The target is the bacterial Killer protein. Its binding site is mostly helical, with neighbouring loops completing the surface, and the binder is a nanobody (VHH).

Target sequence: MIKSFKHKGLRKFFETGSVSGIQPGHKQKLRIRLIALDTATCIEDMNTPGWRLHSLKGDRQGLWAIDVNRNWRIVFEFKDGNAYIVDYEDYH

Starting nanobody sequence: QLQLVETGGGLVKPGGSLRLSCVVSGFSVDSYLMAWVRQAPGKELEWVSSIKASPGRTYYEDSVKGRFTISTDNAKNTLYLQMSSLKPEDTAVYYCARLNLKSPSGGYDHWGQGTQVTVSS

Modelled complex:
Amino acid sequence: MIKSFKHKGLRKFFETGSVSGIQPGHKQKLRIRLIALDTATCIEDMNTPGWRLHSLKGDRQGLWAIDVNRNWRIVFEFKDGNAYIVDYEDYH
Amino acid sequence: QLQLVETGGGLVKPGGSLRLSCVVSGFSVDSYLMAWVRQAPGKELEWVSSIKASPGRTYYEDSVKGRFTISTDNAKNTLYLQMSSLKPEDTAVYYCARLNLKSPSGGYDHWGQGTQVTVSS
Repeated sequence: MIKSFKHKGLRKFFETGSVSGIQPGHKQKLRIRLIALDTATCIEDMNTPGWRLHSLKGDRQGLWAIDVNRNWRIVFEFKDGNAYIVDYEDYH
Repeated sequence: QLQLVETGGGLVKPGGSLRLSCVVSGFSVDSYLMAWVRQAPGKELEWVSSIKASPGRTYYEDSVKGRFTISTDNAKNTLYLQMSSLKPEDTAVYYCARLNLKSPSGGYDHWGQGTQVTVSS
């Protein structure tokens, strides 16, 4: 279950459907990934073909990432079936 | 053999109600994230609503929130969309779909044939 967001535009999109704080062309990909994250019970539930699930290192150790496309990703902490500090970033 | 069959579409006046049904065979409707997706003439597919029956979570597109209700009946292996306060902009072909995140597509892996909903005065 998603418990918190870091990205305010992504939170608004998930809660209301508003695209004003996200890339509108990512709407469908973000919908699927956020619902998957909200229903995930373990991190392996996020290991979908093409999403390139991986853990981050260094200053971001303890975070996971999945791709939205070649340039954008969702970043989150996952613990005991819950997702925290869910973020959405261009990592070009 | 996996099958999803939508019924319940039709012509309705603005403000009216319809209930769409999607009878599922070959898998349990409660075992997957199920969705309603619609396509208006000349438009892209638009996600409408999703349900994960266990643990019982529902999700709605903002424009249908408060007007549409998604549900399942496990005994009948059926997905429903109760639509009320219908508007002309709800006119579309409505599909039920199964989301399978472990499939090679990473998305909706099975679709029904669709049912037409027309909202017109």

Residues are numbered sequentially along each chain, not by an antibody scheme. The target's helices contribute F14, E15, T16, Q28, R31, I32, R33, I35, A36, D38 and T39 to the site, and its loops contribute M1, T48, P49 and W51. All structures and binding outcomes here are computed predictions, with no measurements behind them.

The first design changes S to G at position 105 of the binder, a CDR3 serine with no steady target contact. Is this predicted to be harmful or helpful to the complex?

Helpful, and the design becomes the running best. The backbone of G105 hydrogen-bonds to target W51 and to the backbone of target P49. These bonds probably help fasten CDR3 against the target loop.

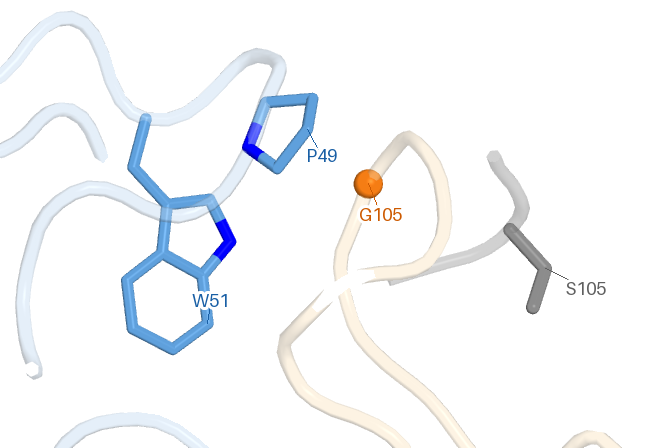
S to G at position 105 near target P49 and W51, with the old binder laid onto the new pose, the old residue gray, the new one orange and the target's residues blue. Here and below, any dashes link polar atoms that lie close in one sampled model; the discussion ignores those that don't recur across predictions.

Binder S103, also in CDR3, only grazes target T48 and P49. What does S to K at position 103 do to predicted binding?

It leaves binding about unchanged, so the serine stays. Lysine grazes the same residues, and although binder P104 now rests on target P49, the longer side chain appears to find no useful partner.

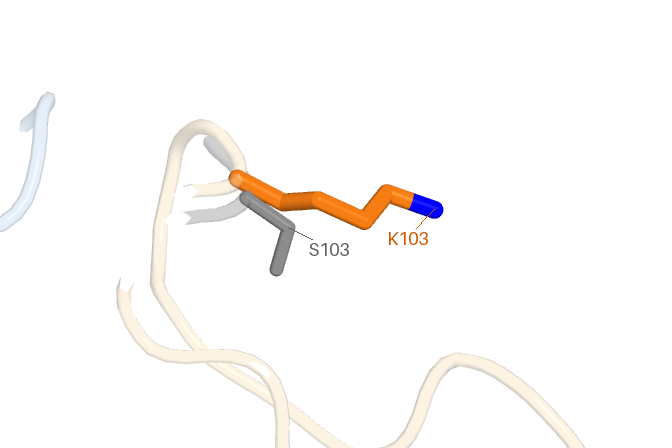
S to K at position 103, with no target residue close enough to be drawn.

Consider P to L at position 55, a CDR2 proline that makes no lasting contact with the target. Does it raise, lower or preserve predicted binding?

It raises it, and the mutation joins G105 in the running best. L55 packs against target T39, so the likely benefit is nonpolar contact with a surface that proline does not reach.

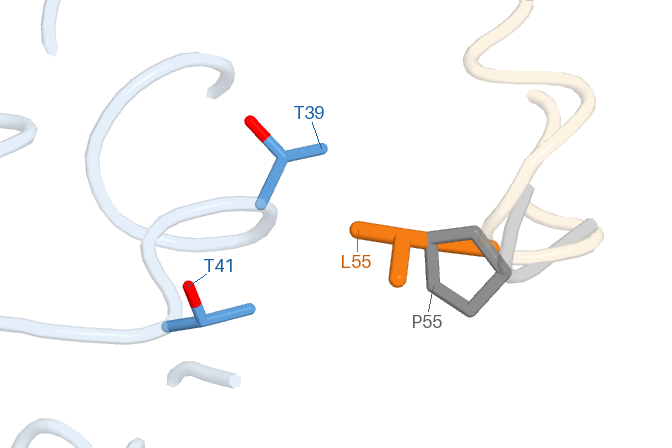
P to L at position 55, with target T39 and T41.

In CDR3, binder G106 lightly brushes target I32, T48, P49 and W51. What does G to L at position 106 do to the modelled strength of the complex?

It weakens it greatly, and glycine is kept. Leucine brushes only P49, and binder G105 loses its backbone bond to that residue. Farther away, binder D62 shifts from target T16 to G17, binder K65 lets go of target E15, and binder E61 gains a salt bridge with target K27. There may be too little room here for leucine, forcing the nanobody to shift.

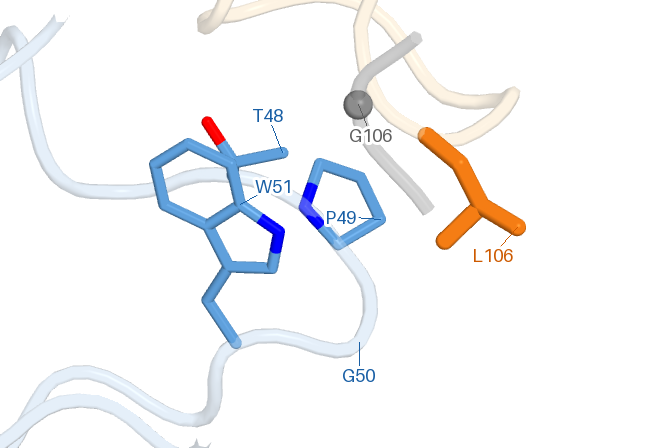
G to L at position 106, with target T48, P49, G50 and W51.

Binder L33, in CDR1, lies against target I35. Is L to I at position 33 expected to harm or help the complex?

It helps, and I33 is carried forward with L55 and G105. Isoleucine keeps the contact with target I35 and also reaches T39. Since the two side chains are the same size, the gain probably comes from shape, with branching nearer the backbone suiting this face of the helix.

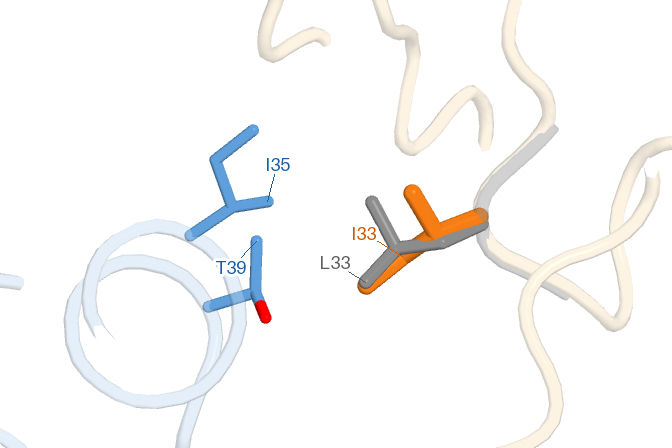
L to I at position 33, with target I35 and T39.

The side chain of binder L101, in CDR3, nestles against target A36 and W51, while its backbone hydrogen-bonds to target T48. How does L to A at position 101 affect computed binding?

It impairs binding severely, and the running best stands. Alanine retains the backbone bond but loses the packing, which suggests that covering the hydrophobic patch between helix and loop is much of this position's value.

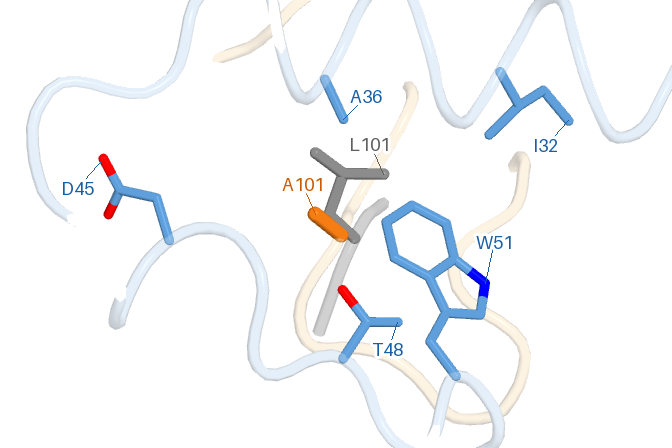
L to A at position 101, with target I32, A36, D45, T48 and W51.

Take L to V at position 99, where the CDR3 leucine sits on target I32. Is binding predicted to rise, fall or hold?

It holds, and leucine remains in the running best. The shorter valine makes only faint contact with I32, so close packing at this spot seems to matter little.

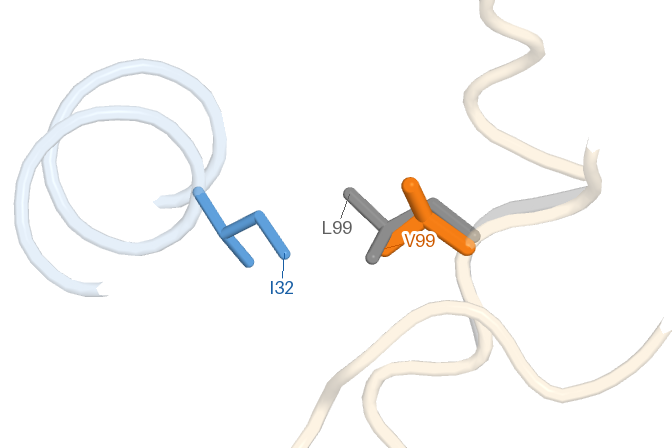
L to V at position 99, with target I32.

Binder P104, in CDR3, just skims target P49. What does P to D at position 104 do to the predicted strength of the complex?

Nothing notable, and the mutation is not kept. Aspartate skims P49 in the same way. The position probably lies at the rim of the interface, where a charge can stay in water and the rigid proline ring is dispensable.

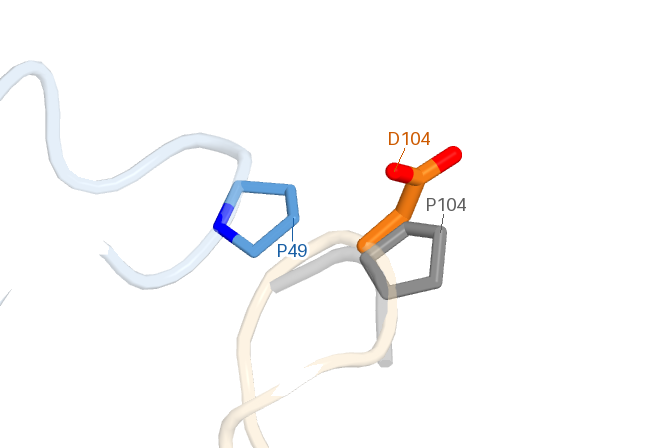
P to D at position 104, with target P49.

In CDR2, binder Y59 presses against target F14, I35, D38 and T39 and hydrogen-bonds to D38. Is Y to R at position 59 harmful or helpful to the modelled complex?

Harmful, so tyrosine stays. Arginine still meets F14 and forms a salt bridge with D38, but gives up the rest of the packing. Binder K52 also loses target T39, while the backbone of binder L45 gains a hydrogen bond to target Q28. The charge pair apparently cannot replace the broad contact of an aromatic ring.

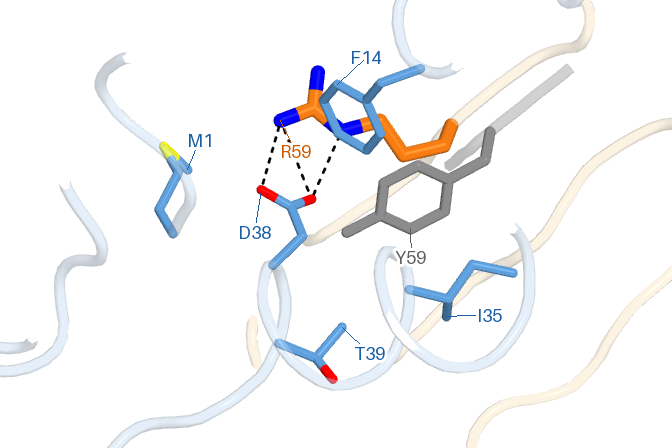
Y to R at position 59, with target M1, F14, I35, D38 and T39.

Another design changes P to F at position 104, replacing the CDR3 proline that lightly touches target P49. What does this do to predicted binding?

It leaves binding much as it is, and proline is retained. Phenylalanine lies against target P49 and G50, but the added contact brings no clear benefit, perhaps because the ring remains largely exposed.

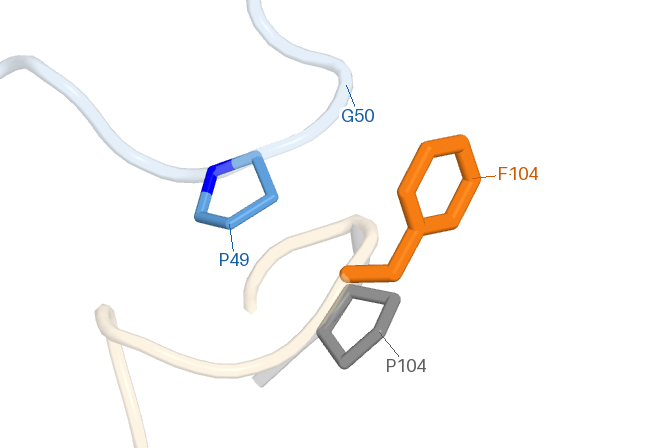
P to F at position 104, with target P49 and G50.

Consider L to H at position 101, where the CDR3 leucine covers target A36 and W51 and bonds through its backbone to T48. Does it raise, lower or preserve computed binding?

It lowers it sharply, and the design is set aside. Histidine keeps the backbone bond, but its side chain contacts target D45 instead of A36 and W51. A polar ring seems a poor substitute for leucine on this hydrophobic patch.

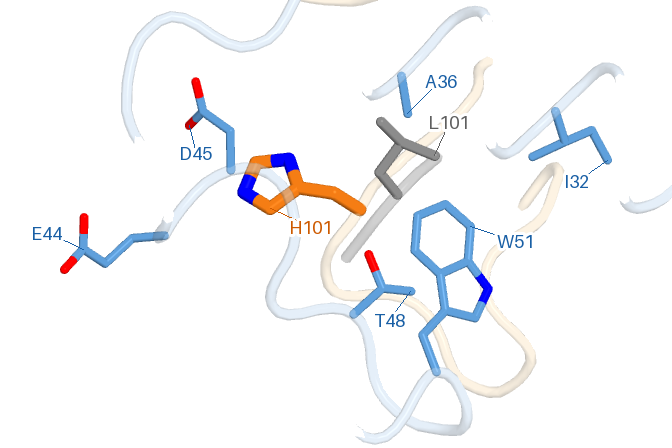
L to H at position 101, with target I32, A36, E44, D45, T48 and W51.

Binder G105 holds target P49 and W51 through hydrogen bonds from the CDR3 backbone. What is G to D at position 105 expected to do to the strength of the complex?

Nothing notable, so glycine stays. Aspartate preserves those bonds and adds a salt bridge with target R33. Exposed salt bridges often yield little because water already satisfies both charges, which may be the case here.

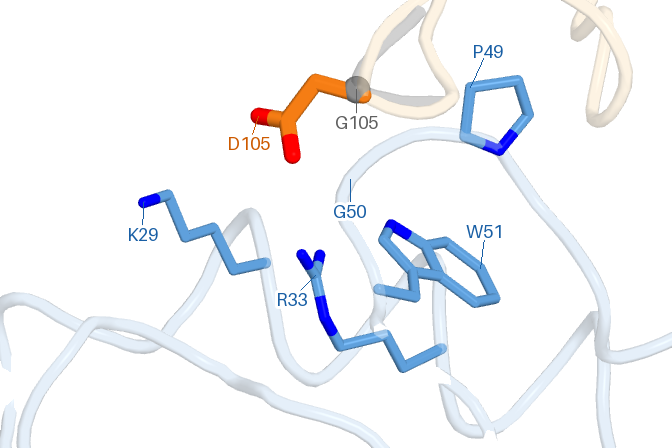
G to D at position 105, with target K29, R33, P49, G50 and W51.

The same glycine, with its backbone bonds to target P49 and W51, is next replaced by an aromatic residue. Is G to F at position 105 predicted to be harmful or helpful?

Neither; it is roughly neutral, and the running best is unchanged. Phenylalanine keeps the bonds and leans on target G50. Glycine, aspartate and phenylalanine fare alike, which points to their shared backbone bonds as the useful feature, more than small size or flexibility. The contacts do not explain why the starting serine lacks them.

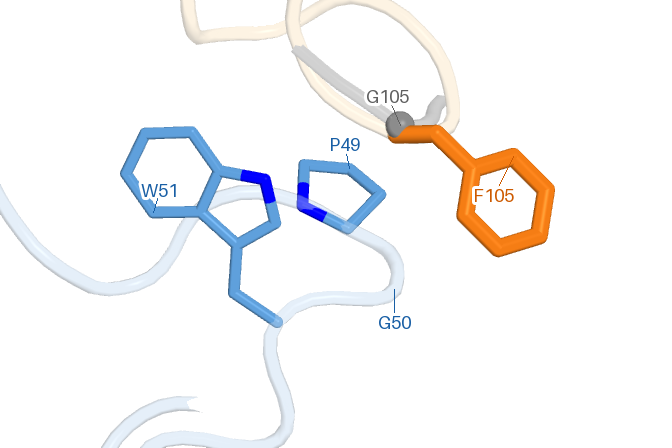
G to F at position 105, with target P49, G50 and W51.

Binder Y108, in CDR3, has only a glancing contact with target I32. How does Y to V at position 108 affect modelled binding?

It impairs binding, and tyrosine is kept. Valine has no steady target contact, binder W47 loses target I35, and binder L101 loses target W51. New packing of L101 on target I32 and of binder P104 on target P49 does not compensate. The tyrosine may act as a support that holds other binder residues in place.

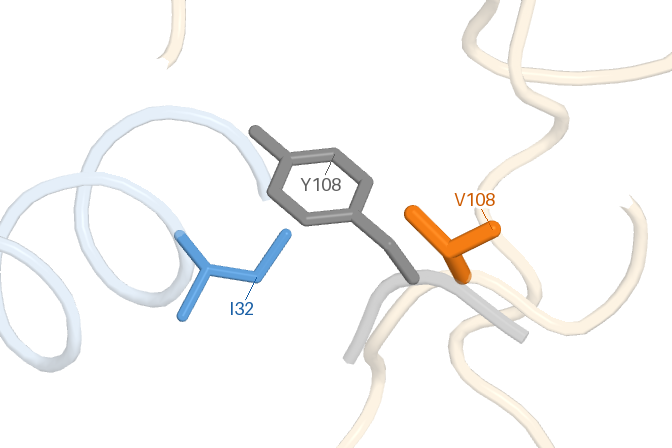
Y to V at position 108, with target I32.

Now take L to I at position 101, the CDR3 leucine that contacts target A36 and W51 and makes a backbone bond to T48. Does predicted binding rise, fall or hold?

It falls, so leucine remains. Isoleucine keeps the same partners, and hydrogen bonds even appear between binder L45 and target Q28 and between binder K102 and target E44. The contacts alone do not account for the loss, though branching next to the backbone may fit this patch less comfortably.

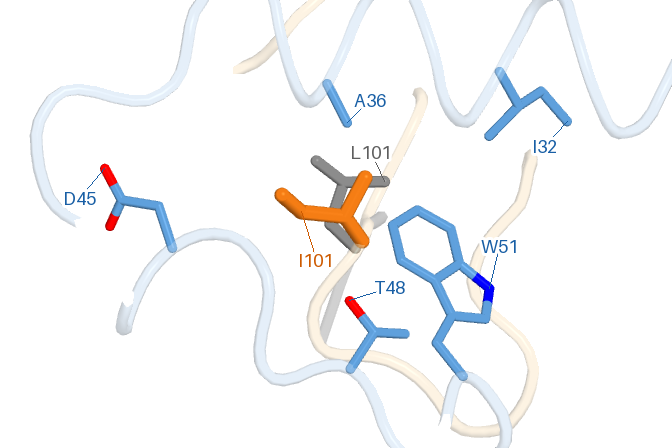
L to I at position 101, with target I32, A36, D45, T48 and W51.

Binder L99, in CDR3, rests on target I32. What does L to I at position 99 do to the computed strength of the complex?

Nothing of note, and the mutation is not carried forward. Isoleucine rests on I32 as well. Together with the valine design, this suggests that the position accepts aliphatic side chains of modest size whatever their branching.

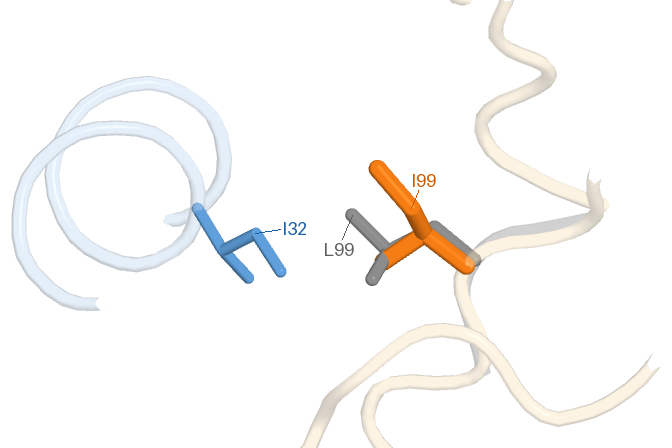
L to I at position 99, with target I32.

Is L to W at position 99, replacing that same leucine against target I32, predicted to be harmful or helpful to the complex?

Very harmful, and the running best keeps leucine. Tryptophan contacts both I32 and I35 of the target, so lost contact is not the explanation. Its large, rigid ring system probably crowds a space suited to smaller side chains.

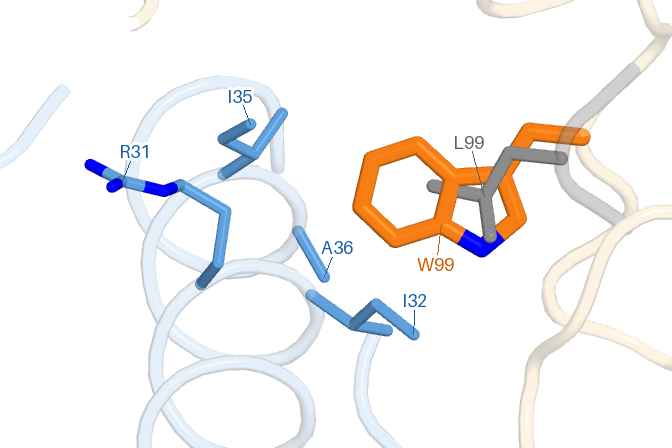
L to W at position 99, with target R31, I32, I35 and A36.

Binder Y59, in CDR2, spans target F14, I35, D38 and T39, with a hydrogen bond to D38. What does Y to V at position 59 do to predicted binding?

It impairs binding greatly, and tyrosine is retained. Valine only just reaches F14 and D38 and makes no hydrogen bond. It is probably too short to cover this surface and, unlike tyrosine or arginine, offers D38 no polar partner.

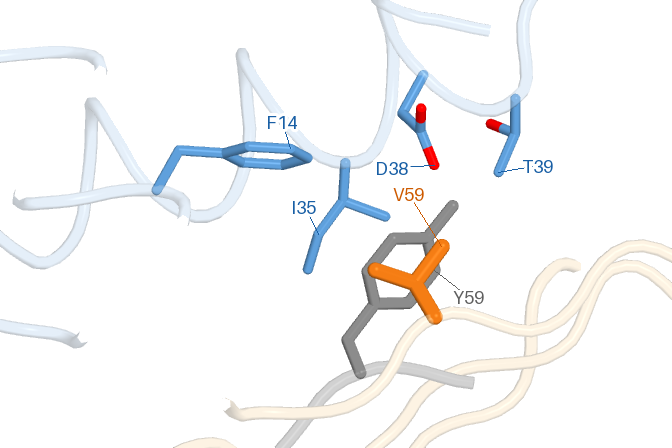
Y to V at position 59, with target F14, I35, D38 and T39.

The best design overall combines S to G at position 105, P to L at position 55 and L to I at position 33. It is predicted to bind far better than the starting nanobody, and its interface is modelled with confidence.

Final nanobody sequence: QLQLVETGGGLVKPGGSLRLSCVVSGFSVDSYIMAWVRQAPGKELEWVSSIKASLGRTYYEDSVKGRFTISTDNAKNTLYLQMSSLKPEDTAVYYCARLNLKSPGGGYDHWGQGTQVTVSS

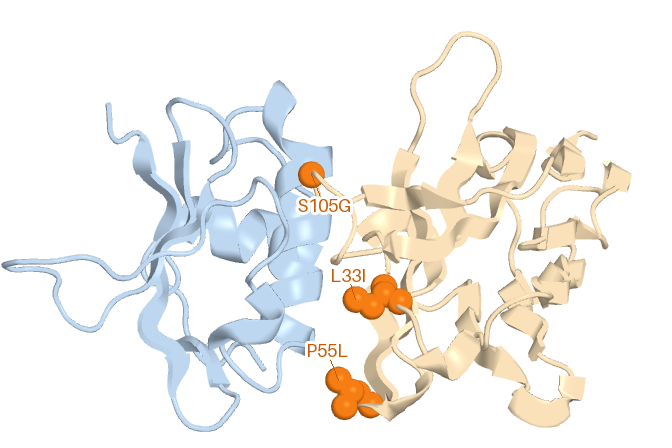
The whole final complex, with the target pale blue, the binder pale orange and the side chains that differ from the start shown as orange spheres.

The predictions favor a binder that lays well-fitted nonpolar side chains along the target helix from I32 to T39 and ties its CDR3 backbone to target T48, P49 and W51. Binder positions 59 and 101 appear to carry much of the interface. Tyrosine is preferred at 59, where it combines broad packing with a hydrogen bond to target D38, and leucine at 101, against target A36 and W51. Isoleucine at binder position 33 and leucine at 55 add packing on target T39. Around this core, binder W47, K52, R57, D62 and K65 also touch the target, though no mutation tests them.

Within CDR3, the predictions favor a modest aliphatic residue at 99, glycine over leucine at 106, and tyrosine over valine at 108. Position 105 accepts quite different residues that make the backbone bonds, while the charged or aromatic replacements tried at 103 and 104 change little. The changes to avoid are adding bulk at 99 or 106, giving up the tyrosine at 59 or 108, and making the side chain at 101 smaller, polar or differently branched.